The target is an SH3 domain-containing protein from Notoacmeibacter sp.: MIRLAATGVLAAALSASLMPLARAGEDVTCLRVVHVAAGDALNLRLDPDADARVVDRMAPGRHGLIRKMDVCTPQGIKASRQWCRVSHMEGGRIRIGWVKRHFIAPVPCPAAARG

The starting antibody Fv, numbered sequentially along its heavy (H:) and light (L:) chains: VH: DVQLQESGPSLVKPSQTLSLTCSVTGDSITGQVWSWIRKFPGNRLEYMGYVYSSRYHFYNPSLKSRISITRDTSKNQYYLDLNSVTTEDTATYYCANLSDNYWGQGTLVTVSA VL: DIVLTQSPATLSVTPGNSVSLSCRASQSVGNNLHWYQQKSHESPRLLIKAVSERESGIPSRFSGSGSGTDFTLSINSVETEDFGMYFCQQMLSTNATFGGGTKLEIK

Modelled complex:
Amino acid sequence: MIRLAATGVLAAALSASLMPLARAGEDVTCLRVVHVAAGDALNLRLDPDADARVVDRMAPGRHGLIRKMDVCTPQGIKASRQWCRVSHMEGGRIRIGWVKRHFIAPVPCPAAARG
Amino acid sequence: DVQLQESGPSLVKPSQTLSLTCSVTGDSITGQVWSWIRKFPGNRLEYMGYVYSSRYHFYNPSLKSRISITRDTSKNQYYLDLNSVTTEDTATYYCANLSDNYWGQGTLVTVSA
Amino acid sequence: DIVLTQSPATLSVTPGNSVSLSCRASQSVGNNLHWYQQKSHESPRLLIKAVSERESGIPSRFSGSGSGTDFTLSINSVETEDFGMYFCQQMLSTNATFGGGTKLEIK
Repeated sequence: MIRLAATGVLAAALSASLMPLARAGEDVTCLRVVHVAAGDALNLRLDPDADARVVDRMAPGRHGLIRKMDVCTPQGIKASRQWCRVSHMEGGRIRIGWVKRHFIAPVPCPAAARG
Repeated sequence: DVQLQESGPSLVKPSQTLSLTCSVTGDSITGQVWSWIRKFPGNRLEYMGYVYSSRYHFYNPSLKSRISITRDTSKNQYYLDLNSVTTEDTATYYCANLSDNYWGQGTLVTVSA
Repeated sequence: DIVLTQSPATLSVTPGNSVSLSCRASQSVGNNLHWYQQKSHESPRLLIKAVSERESGIPSRFSGSGSGTDFTLSINSVETEDFGMYFCQQMLSTNATFGGGTKLEIK
């Protein structure tokens, strides 16, 4: 079924562990690059591994729209060591890949990006 | 070097499922975003959606649950399935990688009794 | 959904003259506005990305300007090869909507 899963609901009140049967797009999280020196960039990687192929680069303060696409993994370890799957939309392009959670922080999404 | 080629039927009857294949040569489809776009007879373009993987995809809300975009990495292909078609689905269908600006040639699909 | 309204629907021009094509968004898209050309029986061709950045291989007579909700594609000294359809597209939202198009035709 469908939902995950496991878990709770859609549109109801309640706990963070509740089922995601609400529409997935309602909880859009946008991100900015942090802890990266000016003049450098955060690599967006094909796999959650520091040696994985780089598929995009995101310069602090100058990157396009970054969205978190799923919970960061693995859960249960120090947050800064987790990897997060994100999309980066810039210049008519959309690229999807992984970044280390240490290098991203949540920001409000632009109103148009919520639709 | 990268080429996209649409294939599938040019004529589909109403209420049937329109199924198209995009064959990609010159690069692996893994790790990239692959889209479908269509052009109606009046020269209007519609973004239909994309696939990145079975878990990560997007479908235009105007198509609701009628659309599915999937891929097969072993064949280096991705697919469009559009259910319950009507004559309003008559269009030229394009596969595309918008990130690297690669487009197929387009294939005209006519929905008619 | 973000609606892009292009005007005029048809623009007739004598080669050598300059034209401007308008695209207006129903809400701000920042700089996430792109321009495509499409000739008969061809796939869309990206001309301008991010409002004003010309794609590689696109002649300098094409330029883009604007911000927010109002955008313009300018073609300086139109050539016979420029006739066809022009579409704006936004990619701020995941649903990457296109404008209705402007047909550029010979006068």

All structures and binding outcomes here are computed predictions, not measurements.

The first variant combines H:Tyr56Glu and H:Asp100Glu. H:Tyr56 rests against Met69, Asp70 and Arg85 of the target (whose residues carry no prefix), hydrogen-bonding to the last two, while H:Asp100 forms a salt bridge with Arg95. Predicted affinity for this pair is severely compromised. No reliable pose emerges, so new contacts are unknown, but replacing an aromatic ring with a negative charge beside Asp70 seems the likelier problem.

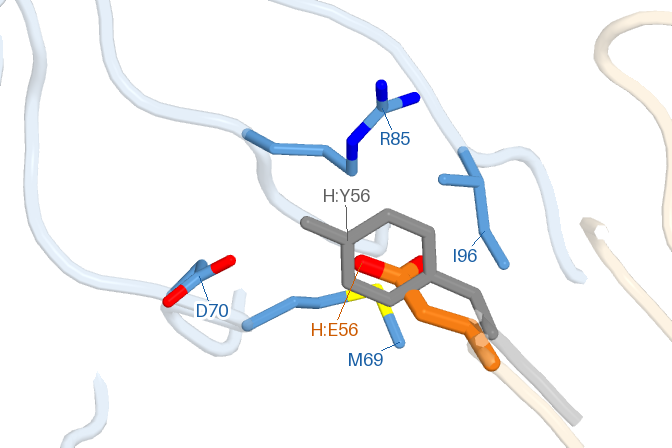
H:Tyr56Glu overlaid on the earlier pose near Met69, Asp70 and Arg85, with the old side chain gray, the new one orange and target residues blue. Each close-up shows one of several predicted models, with close polar atoms joined by dashes; a bond that most other predictions lack is treated as absent in the text.

Next come H:Arg55Thr and H:Leu98Tyr. H:Arg55 forms a salt bridge with Asp70, and H:Leu98 grazes Gly92. Relative to the starting design, these edits are predicted to make a far poorer binder. Its placement is uncertain; losing the charge pair or burying a new hydroxyl could be responsible.

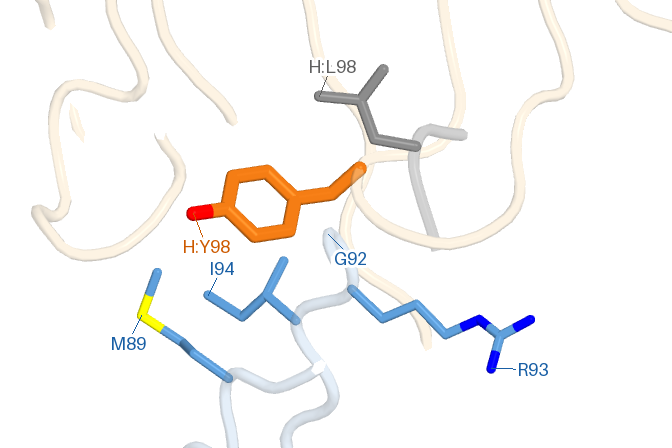
H:Leu98Tyr overlaid on the earlier pose, with Met89, Gly92, Arg93 and Ile94.

H:Tyr52His and H:Ser99Asn follow. H:Tyr52 lies against Ile96 and hydrogen-bonds to Arg85. H:Ser99 touches Arg93 and Arg95, hydrogen-bonding to Arg93 and the Ile94 backbone. Assuming the binder acquires both edits, the complex is expected to be much less stable. No clear binding mode remains, perhaps because histidine has less reach than tyrosine or asparagine crowds the target backbone.

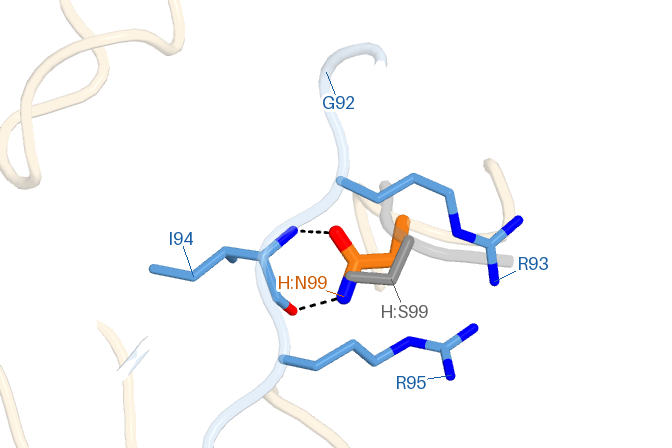
H:Ser99Asn beside Gly92, Arg93, Ile94 and Arg95.

H:Leu98Phe and H:Asp100Glu both alter the CDR-H3 loop, where the leucine grazes Gly92 and the aspartate pairs with Arg95. The prediction is that they greatly strengthen binding. H:Phe98 brushes Gly92 and Arg93, H:Glu100 keeps the salt bridge, and the H:Ser99 backbone gains a hydrogen bond to Arg95. The larger ring and longer acid may together seat the loop better. Both carry forward in the best design so far.

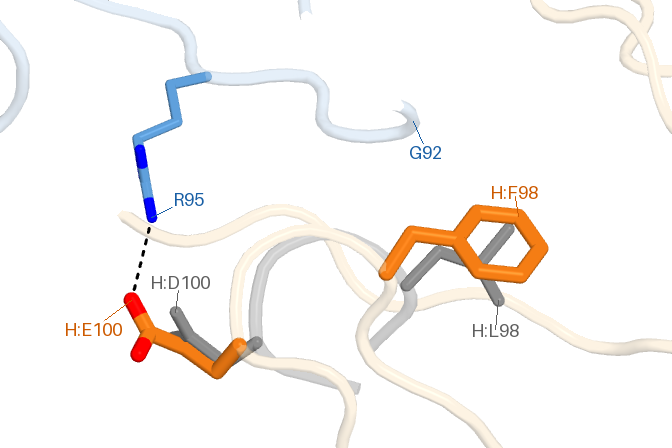
H:Leu98Phe and H:Asp100Glu with Gly92 and Arg95.

Onto this design go H:Ser53Asp and H:Ser99Asn. H:Ser53 has no consistent target contact, whereas H:Ser99 hydrogen-bonds with Ile94 and Arg95. With these installed, the binder is predicted to be far inferior, and its pose is unresolved. H:Ser99Asn now appears in two losses, suggesting that asparagine fits poorly, although neither variant isolates it.

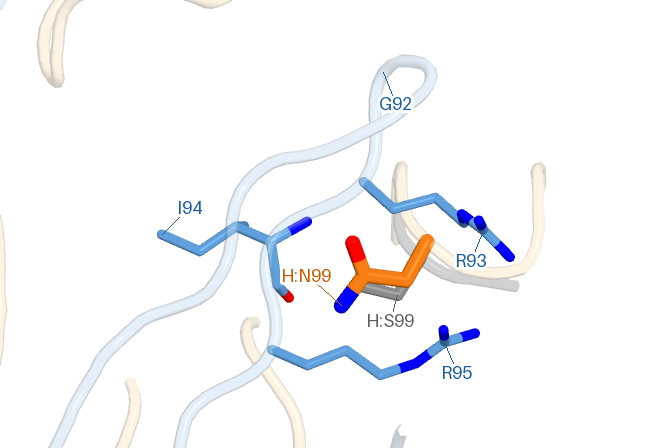
H:Ser99Asn overlaid on the earlier pose, along Gly92 to Arg95.

The next variant pairs H:Gly31Pro with H:Tyr50Arg. H:Gly31 skims Leu46 and Ile96, and H:Tyr50 covers Ile94 and Ile96. Computed affinity falls sharply, leaving no dependable structure. Charged arginine probably suits the two isoleucines poorly, and proline may also distort CDR-H1.

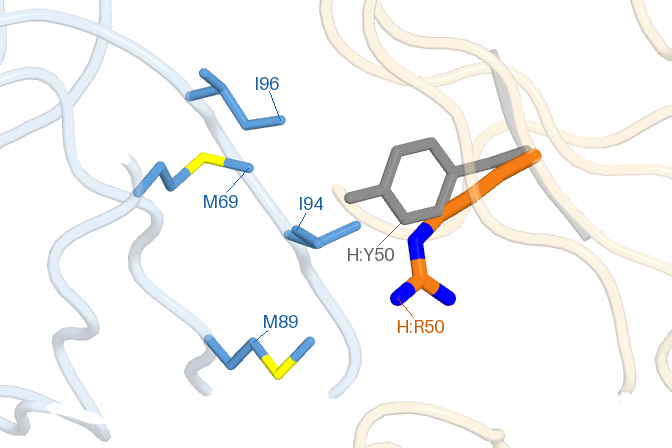
H:Tyr50Arg overlaid on the earlier pose, with Met69, Met89, Ile94 and Ile96.

H:Gly31Ala comes with L:Leu92Ile. The glycine skims Leu46 and Ile96; L:Leu92 lies against Pro110, Ala112 and Ala113, its backbone hydrogen-bonded to Arg67. Relative to the best design so far, the pair makes a better predicted binder. H:Ala31 now presses on Leu46, while L:Ile92 keeps the leucine's contacts. New backbone hydrogen bonds link H:Phe98 to Ile94 and H:Glu100 to Arg93, though H:Ser99 stops packing against Arg95. Alanine's methyl plausibly fills a small hydrophobic gap, but either edit may contribute. Both are kept.

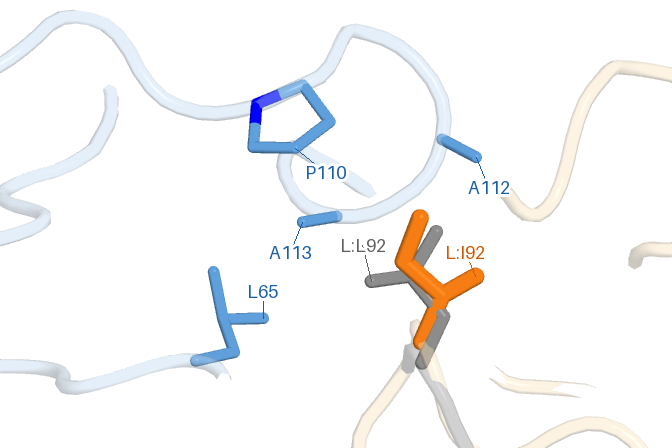
L:Leu92Ile among Leu65, Pro110, Ala112 and Ala113.

H:Ser99Gly and L:Lys49His are tried next. The serine bonds with Ile94 and Arg95, and the framework lysine touches Gly91, close to the similarly charged Arg93. If the binder takes on both, the modelled complex becomes much less stable, with no settled pose. Any relief of charge repulsion may be outweighed by losing the serine's hydroxyl or the lysine's packing.

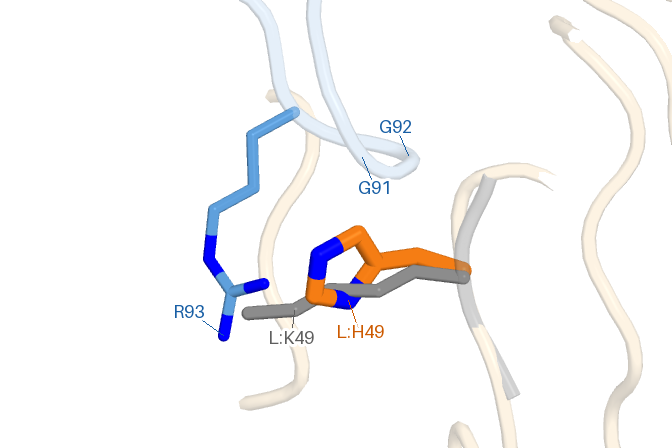
L:Lys49His overlaid on the earlier pose, with Gly91, Gly92 and Arg93.

H:Tyr52His returns alongside L:Ser93Gly. The tyrosine rests on Ile96, and the serine lightly touches Arg67, Met89 and Ala112. The expectation is that these edits greatly weaken binding. H:His52 still meets Ile96, and L:Gly93 brushes Met89 and Ala113. Elsewhere, H:Ala31 loses its packing on Leu46, and the backbone bonds from H:Glu100 to Arg93 and L:Ile92 to Arg67 disappear. Such scattered losses suggest that the whole binder shifts.

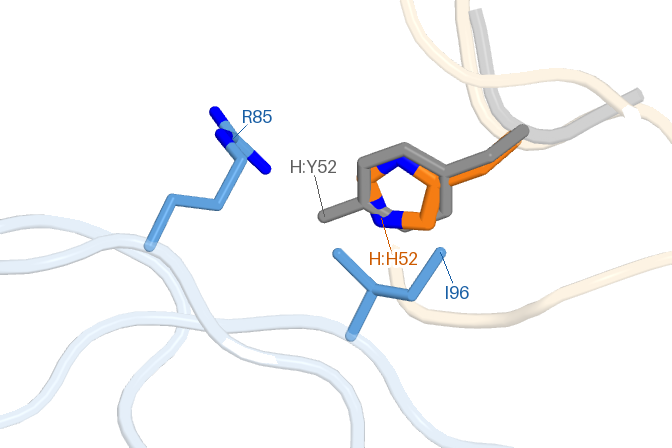
H:Tyr52His beside Arg85 and Ile96.

Another variant joins H:Tyr56Trp and L:Met91Tyr. H:Tyr56 contacts Met69 and hydrogen-bonds to Asp70 and Arg85, while L:Met91 nestles against Met89, Gly92 and Ile94. With both in place, the binder is expected to prove much worse. It cannot be placed reliably; tryptophan lacks tyrosine's bonding hydroxyl, and a rigid ring may not fit where flexible methionine does.

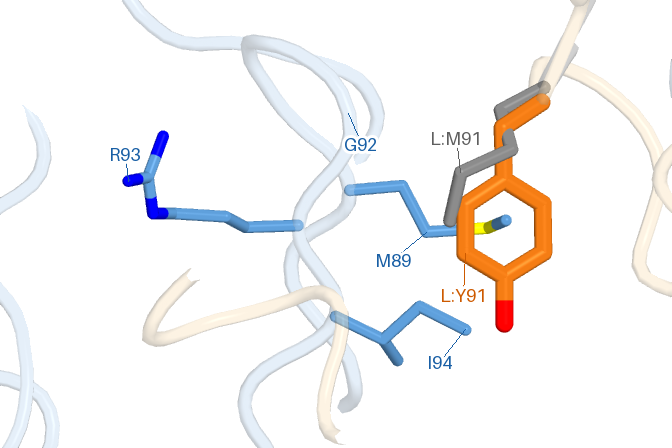
L:Met91Tyr overlaid on the earlier pose, with Met89, Gly92, Arg93 and Ile94.

L:Lys49Glu and L:Met91Glu replace the lysine near Gly91 and Arg93 and the methionine against Met89, Gly92 and Ile94. Predicted affinity is heavily reduced, and no convincing pose results. An acid near Arg93 looks attractive, but burying another against nonpolar residues could cost more.

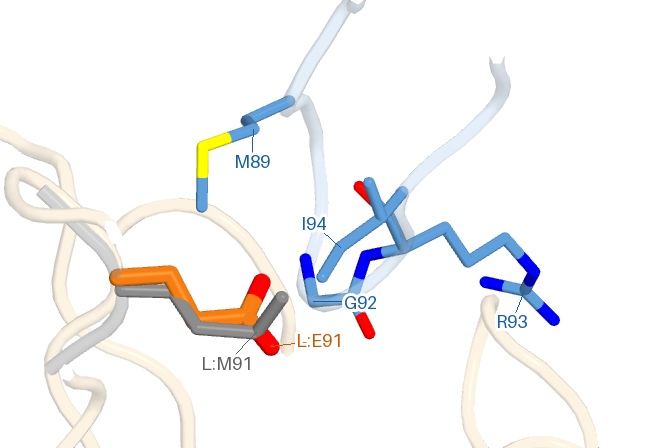
L:Met91Glu overlaid on the earlier pose, with Met89, Gly92, Arg93 and Ile94.

H:Ala31Gly is paired with L:Thr94Asp. The alanine sits against Leu46, and the threonine just reaches Arg67 and Met89. Compared with the best design so far, this is computed to be a far poorer binder, with uncertain contacts. Losing the methyl may matter, but earlier designs dock with glycine there, so suspicion also falls on the aspartate.

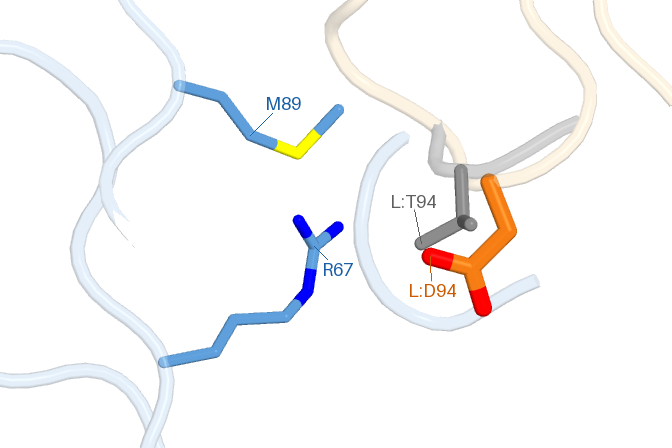
L:Thr94Asp overlaid on the earlier pose, with Arg67 and Met89.

Next are H:Glu100Trp and L:Met91Glu. H:Glu100 pairs with Arg95 and bonds through its backbone to Arg93; L:Met91 contacts Met89, Gly92 and Ile94. Given both edits, the complex is predicted to be far less stable. Its geometry is undetermined, plausibly because one edit removes a salt bridge while the other puts charge into a nonpolar contact.

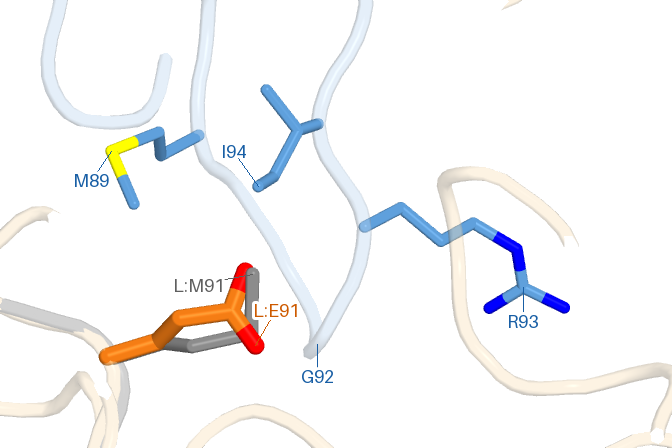
L:Met91Glu overlaid on the earlier pose, near Met89 and Gly92 to Ile94.

H:Tyr52Arg and L:Glu55Ser change the ring on Ile96 and an acid that forms a salt bridge with Arg93. The forecast is that binding weakens greatly, and no trustworthy pose is found. Both edits make the binder more positive, which probably suits this arginine-rich surface badly.

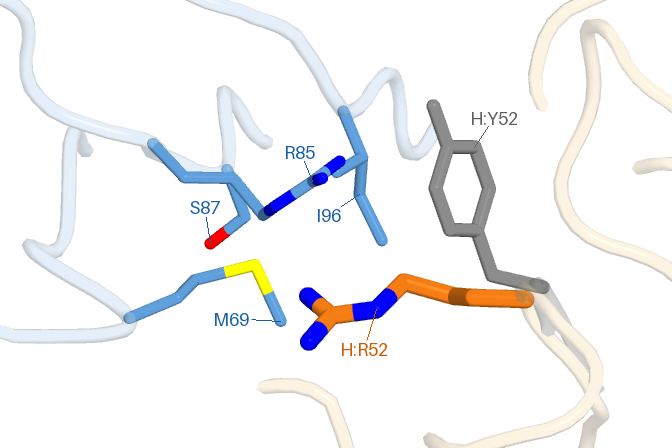
H:Tyr52Arg overlaid on the earlier pose, with Met69, Arg85, Ser87 and Ile96.

H:Ser99Gly reappears with L:Met91Leu. The serine bonds with Ile94 and Arg95, and the methionine touches Met89, Gly92 and Ile94. With these installed, the binder is modelled as far inferior, without a well-defined pose. Glycine may loosen CDR-H3, or branched leucine may fit poorly despite being hydrophobic.

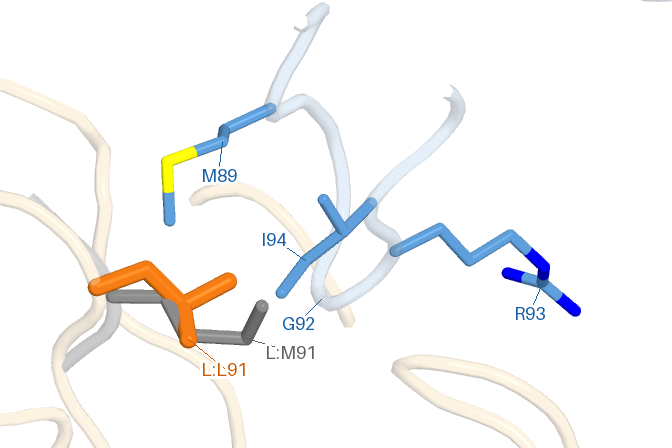
L:Met91Leu overlaid on the earlier pose, with Met89, Gly92, Arg93 and Ile94.

H:Ser99Trp and L:Gln27Met replace that same serine at Ile94 and Arg95 and a glutamine lying against Ala112. Expected affinity drops steeply. The new contacts cannot be read, but tryptophan is probably too bulky so near the target backbone.

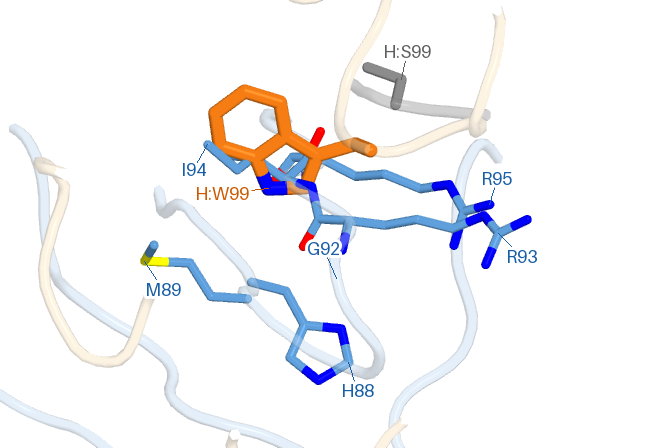
H:Ser99Trp overlaid on the earlier pose, with His88, Met89 and Gly92 to Arg95.

The best design overall, predicted to bind far better than the start, carries H:Gly31Ala, H:Leu98Phe, H:Asp100Glu and L:Leu92Ile: VH: DVQLQESGPSLVKPSQTLSLTCSVTGDSITAQVWSWIRKFPGNRLEYMGYVYSSRYHFYNPSLKSRISITRDTSKNQYYLDLNSVTTEDTATYYCANFSENYWGQGTLVTVSA VL: DIVLTQSPATLSVTPGNSVSLSCRASQSVGNNLHWYQQKSHESPRLLIKAVSERESGIPSRFSGSGSGTDFTLSINSVETEDFGMYFCQQMISTNATFGGGTKLEIK

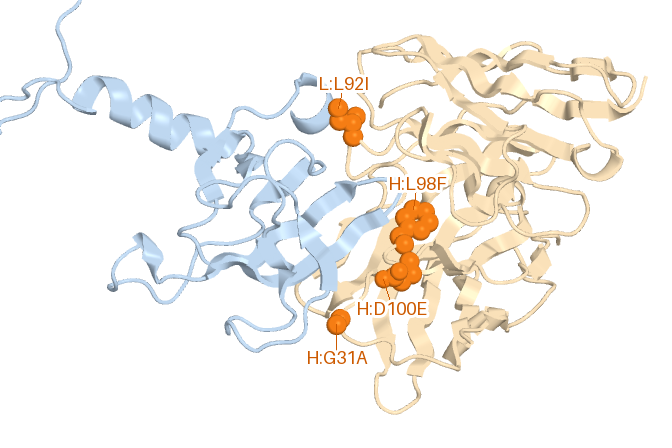
The final complex, with the target pale blue, the binder pale orange and side chains that differ from the start as orange spheres.

The predictions favor a binder whose CDR-H3 hydrogen-bonds along Arg93 to Arg95, using aromatic H:Phe98, small, polar H:Ser99 and acidic H:Glu100, with L:Glu55 supplying a second salt bridge. Around this, H:Val33, H:Tyr50 and H:Tyr52 cover the hydrophobic Ile94 and Ile96 patch, and H:Tyr56 offers a ring and hydroxyl to Met69, Asp70 and Arg85. Flexible, nonpolar L:Met91 and hydrogen-bonding L:His34 hold the turn around Gly92. At the edges, modest hydrophobic side chains fit: H:Ala31 on Leu46 and L:Ile92 on Pro110, Ala112 and Ala113.

The predictions disfavor replacing H:Ser99, L:Met91 or the contacting tyrosines, putting charge against hydrophobic patches, and removing acids that meet target arginines. Because every variant carries two edits, these preferences for individual positions remain inferences.